Side-chain replacements in a minibinder against a Phocaeicola DUF4373 protein

The target was a DUF4373 domain-containing protein from Phocaeicola.

Target sequence: MNTKSSKIHHKSYDVSTSQFSEIKVRKLTRLCGFSGYSIYRYLVNETFCKGAFLLLWNKKTAQDVAAYWNATPDEITKIVNGCIQVGLFNDELYQNHGVLTSADIQQDYIRCFGMAAIPKEFELLSS

Starting binder sequence: SLLDALKNYPDLASFVRIQIDRGLIRTEEEQEELERIIKKAQKKGKSSSQILLIIIAFVDEIND

All structures and binding effects described here are computational predictions that have not been tested experimentally.

The first mutant was D60->E, in helix 4 of the binder, where the aspartate lay against target K50 and formed a salt bridge with it. Predicted affinity was essentially unchanged. Glutamate made the same contacts, probably because the flexible lysine could accommodate an acid longer by one methylene. The starting design remained the reference, meaning the best design so far.

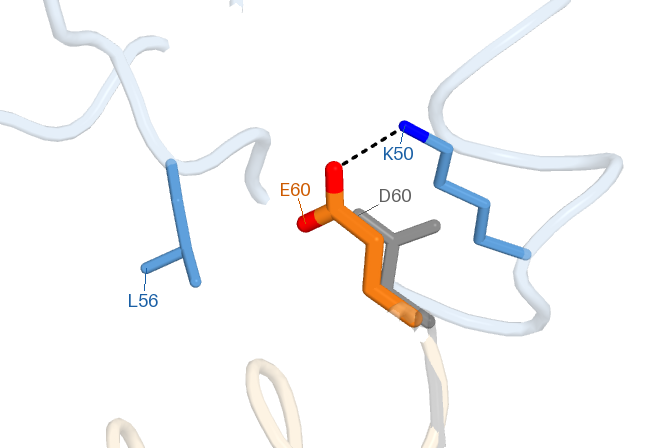
D60->E is shown with target K50 and L56, with the old side chain in gray, the new one in orange and target residues in blue. These views use one predicted model apiece and draw its polar contacts as dashes; the discussion ignores those that don't recur across predictions.

Next came S48->N, also in helix 4, at a serine with no consistent target contact. This too left predicted affinity about where it was. The asparagine only grazed target E121, and the neighboring binder S49 lost its hydrogen bond to that glutamate. A neutral amide seemed to offer little at this edge of the interface, and the serine stayed.

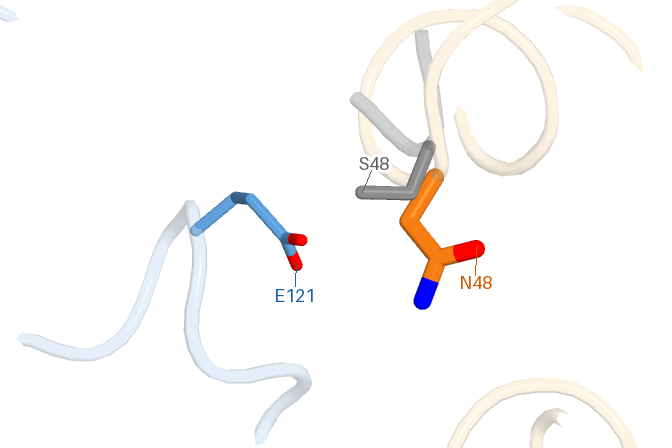
S48->N is shown beside target E121.

L53->V/N63->Q changed two positions in helix 4. Binder L53 had rested against target L54, L56, V99 and F122, while N63 brushed target S6 and K7. Predicted affinity decreased sharply, and the pair was dropped. Of the leucine's partners, V53 retained only F122, and Q63 settled against K7. Valine's failure to reach across the hydrophobic patch is the likelier cause, although the replacements were not tested separately.

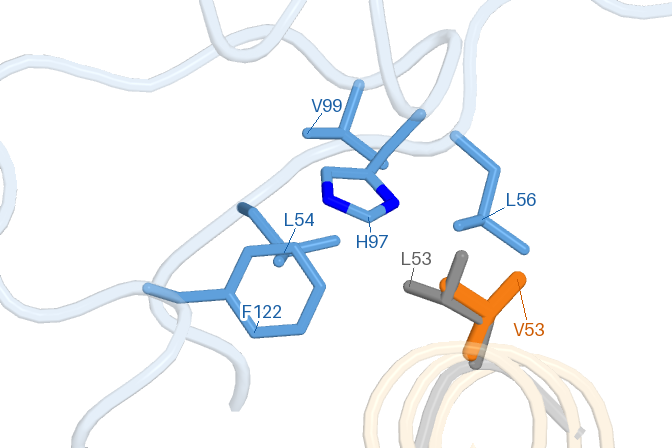
L53->V is shown among target L54, L56, H97, V99 and F122.

S48->E returned to the binder serine that had no lasting partner on the target. Predicted affinity increased, making this mutant the new reference. E48 itself made only a glancing contact with target P119. Elsewhere, binder I56 picked up target A52, and binder R22 gained a hydrogen bond to the backbone of target F48 while losing a close approach to the like-charged target K11. Since asparagine had not helped, the negative charge or a small shift in binding position may have mattered, but E48's own contact does not explain the gain.

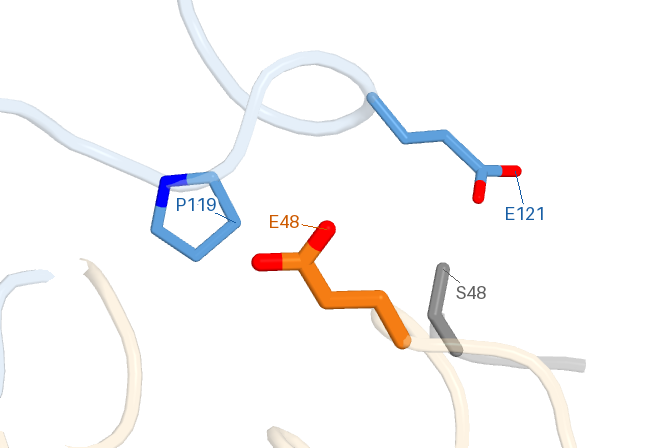
S48->E is shown with target P119 and E121.

In F15->Y/L52->V, the phenylalanine in binder helix 2 had touched target A52, F53, Y109 and M115, and the leucine in helix 4 had touched target F53, P119 and F122. The result was a large decrease in predicted affinity, so neither replacement was kept. Y15 lay against F53 and P119 instead, V52 no longer reached F53, and binder Q19 lost its hydrogen bond to the backbone of target G51. An added hydroxyl in nonpolar surroundings, a gap left by valine, or both could have been responsible.

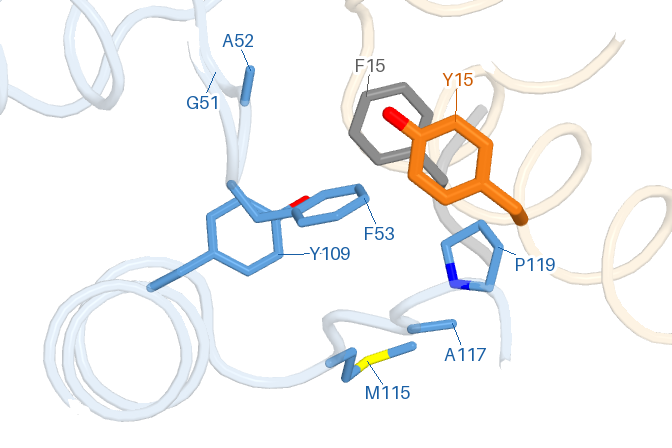
F15->Y is shown with target A52, F53, Y109, M115 and P119.

D11->E lengthened an acid in binder helix 2 that sat against target A117 and P119. Predicted affinity decreased, and the reference stood. The glutamate kept those contacts and added target I118, but binder Q19 stopped packing against target G51, and the R22 hydrogen bond and I56 contact gained with E48 disappeared. The longer side chain may have nudged the binder out of position, with no salt bridge to compensate.

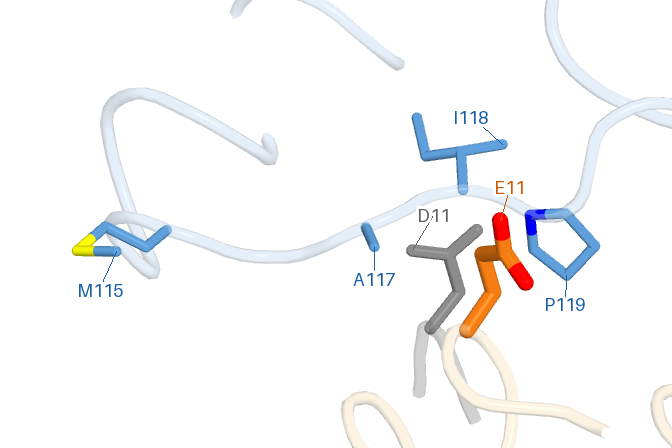
D11->E is shown next to target A117, I118 and P119.

I56->V removed a single carbon from a helix 4 residue that contacted target A52, L54 and L56. That was enough to decrease predicted affinity, and isoleucine was retained. Valine still met both leucines but lost A52, and the hydrogen bond from binder R22 to target F48 also went. Isoleucine's extra reach probably helped it fit against this nonpolar loop.

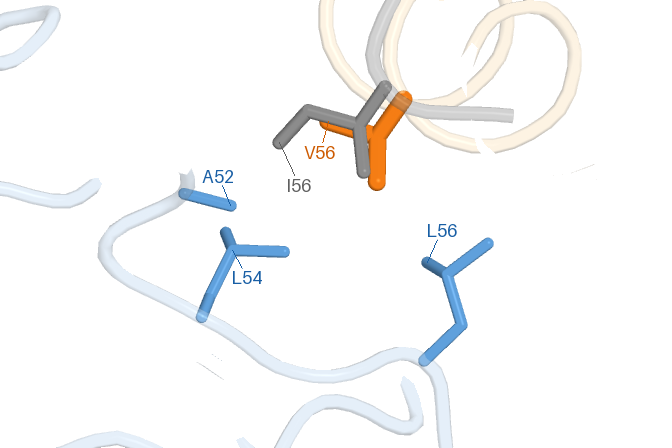
I56->V is shown with target A52, L54 and L56.

F15->L took away the binder ring that lay among target A52, F53, Y109 and M115. There was no appreciable change in predicted affinity, so the reference kept F15. Leucine touched only A52, but binder S14 gained a hydrogen bond to the backbone of target M115, and binder Q19 switched its backbone partner from target G51 to K50. These adjustments may have offset the lost packing, and an aromatic ring was apparently not essential here.

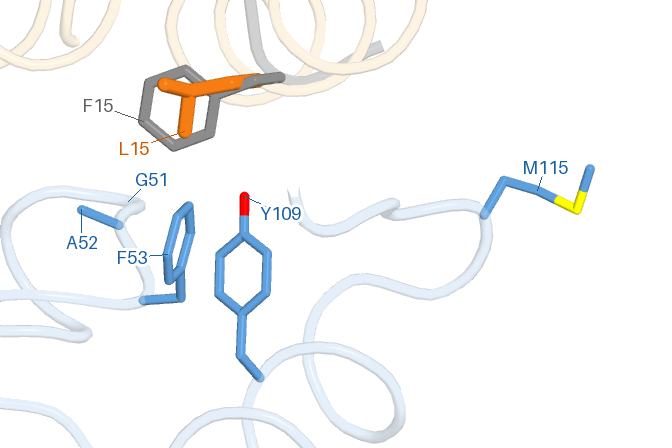
F15->L is shown with target A52, F53, Y109 and M115.

The next replacement was L53->W, at a binder leucine that contacted target L54 and F122 in the current reference. Predicted affinity decreased steeply, and the mutant was set aside. The modeling gave no reliable binding arrangement, so new contacts could not be assigned. The indole was plausibly too bulky for the space, which suggests that hydrophobicity alone was not enough at this position.

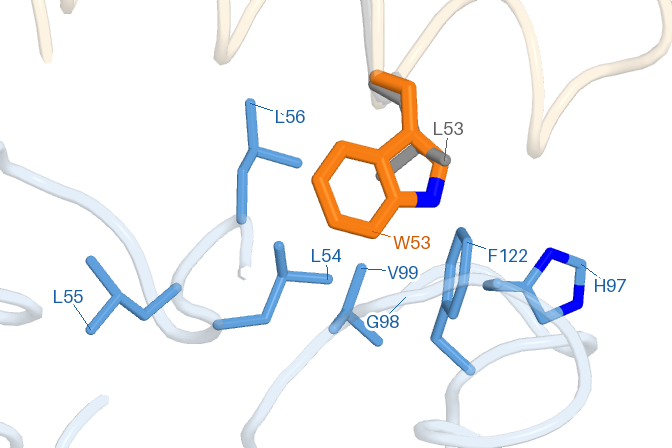
L53->W is overlaid on the reference's pose, among target L54, L56, H97, V99 and F122.

D60->E/D64->E lengthened two acids near the binder's C-terminus. D60 had been salt-bridged to target K50, whereas D64, the terminal residue, had no regular partner. Together they increased predicted affinity, and both went into the new reference. E64 formed a salt bridge with target K60, while E60 stayed against K50 without a salt bridge in this model. Because D60->E alone had been neutral in the starting design, the added reach at position 64 is the more likely source of the gain.

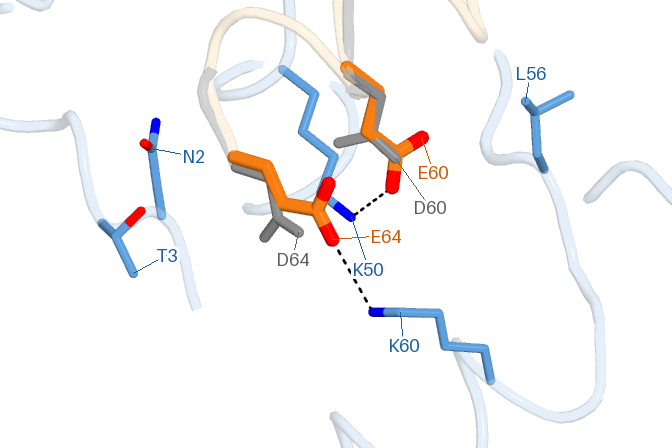
D60->E and D64->E are shown with target K50, L56 and K60.

E60->I put a branched hydrocarbon in place of the binder glutamate lying along target K50. A large decrease in predicted affinity followed, and E60 was kept. Isoleucine still touched K50, so the contacts alone do not account for the loss. Both acids had served about equally well here, which suggests that a negative charge near the lysine mattered even when no salt bridge appeared in the model.

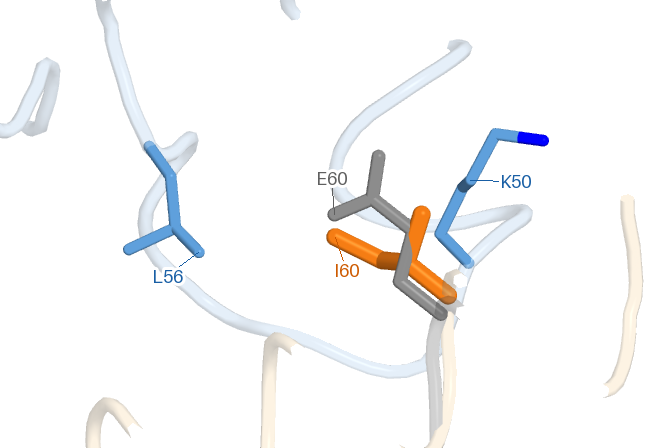
E60->I is shown with target K50 and L56.

D11->A/E64->D shortened the binder residue that touched target P119 and the one that paired with target K60. Predicted affinity decreased, leaving the reference as it was. A11 contacted target A117, I118 and P119, but D64 barely reached K60 and the salt bridge was gone. Binder F15 also lost target F53 and M115. The result fits a need for glutamate's length at position 64, though the alanine may have shared the cost.

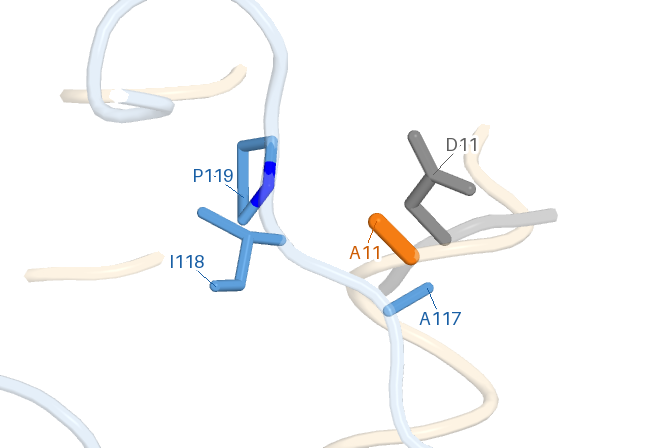
D11->A is shown next to target A117, I118 and P119.

L52->Y introduced a phenol ring where the binder leucine fitted against target F53, P119 and F122. Predicted affinity decreased greatly, and the leucine stayed. No dependable model of the complex emerged. Tyrosine was probably too large and rigid for the space between those rings, and its hydroxyl may have lacked a partner.

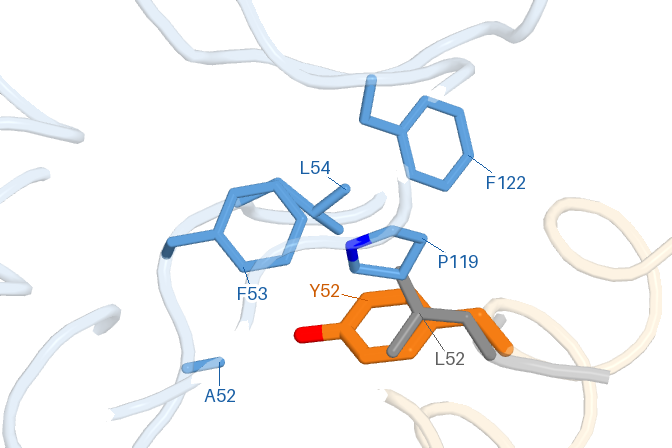
L52->Y is shown with target F53, P119 and F122.

R22->E reversed a charge in binder helix 2, where the arginine had leaned on target F113 and donated a hydrogen bond to the backbone of target F48. Predicted affinity increased, and this mutant became the reference. E22 kept the F113 contact, touched target I8, hydrogen-bonded to target H10 and formed a salt bridge with target K11. Binder I18 also gained F113, and binder N63 gained target S6. Arginine had come close to K11 in some earlier models, so the reversal probably turned a repulsion into an attraction that outweighed the lost backbone bond.

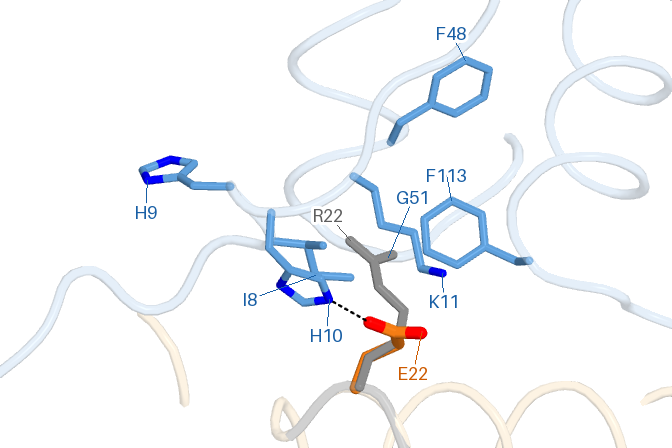
R22->E is shown with target I8, H10, K11, F48 and F113.

F15->I placed an aliphatic side chain where the binder ring now touched target A52, F53 and M115. The mutant showed a decrease in predicted affinity and was not carried forward. I15 contacted F53 and P119, binder I18 lost M115, and binder E22 lost target I8. Leucine had been tolerated in an earlier reference, so loss of the ring is an incomplete explanation. Isoleucine branches close to the backbone, which may have suited the helix or the target surface less well.

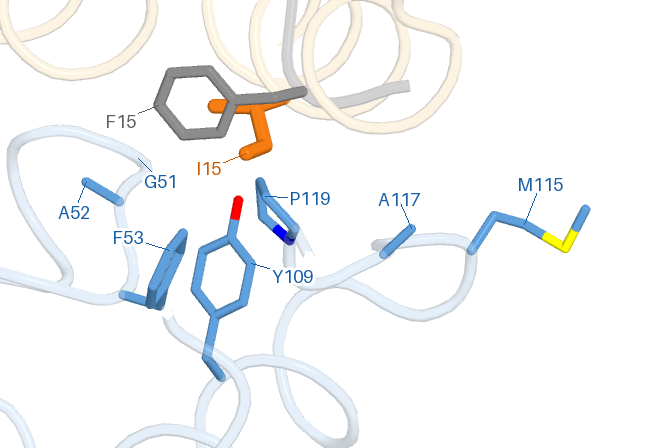
F15->I is shown with target A52, F53, M115 and P119.

L53->E put an acid at the binder position facing target L54, V99 and F122. Predicted affinity decreased by a wide margin, and the replacement was discarded. The binder could not be placed on the target with confidence. Burying a carboxylate among nonpolar side chains would cost it its hydration with little in return, the likely reason an acid did poorly here when it had helped elsewhere.

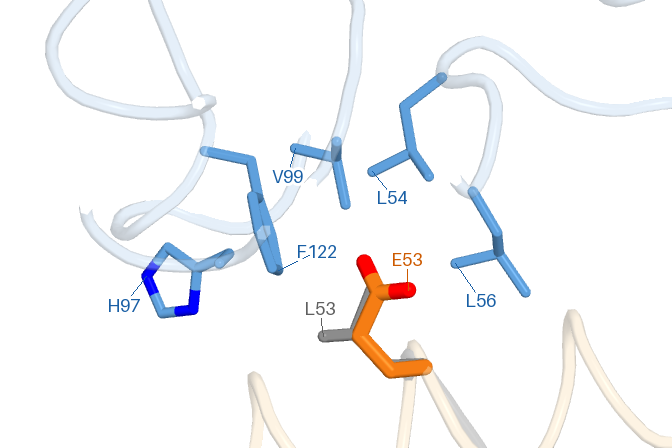
L53->E is overlaid on the reference's pose, among target L54, L56, H97, V99 and F122.

The best design overall carried R22->E/S48->E/D60->E/D64->E. Its predicted affinity was far higher than that of the starting design, and its interface was modeled with confidence.

Final binder sequence: SLLDALKNYPDLASFVRIQIDEGLIRTEEEQEELERIIKKAQKKGKSESQILLIIIAFVEEINE

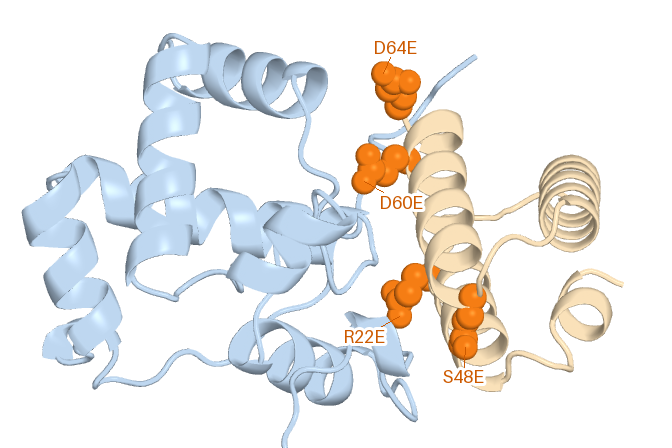
The whole final complex is shown with the target in pale blue, the binder in pale orange and the side chains that differ from the start as orange spheres.

For this target, the predictions favored a closely fitted hydrophobic center, with binder L52, L53 and I56 covering target A52, F53, L54, L56, V99, P119 and F122. They argued against large aromatics at 52 or 53, an acid at 53 and valine at 56. Valine at 52 or 53 also looked unfavorable, though each was tried only alongside another replacement. Binder position 15 suited phenylalanine or leucine better than isoleucine, and aspartate was the best residue tried at 11. Binder I18, Q19 and S49 also contacted the target but were never varied.

Around that center, the predictions favored acids facing the target's lysines: glutamate rather than arginine at binder position 22 for K11, either acid rather than isoleucine at 60 for K50, and probably glutamate rather than the shorter aspartate at 64 for K60. Glutamate was also favored at binder position 48, although no clear target partner accounted for it.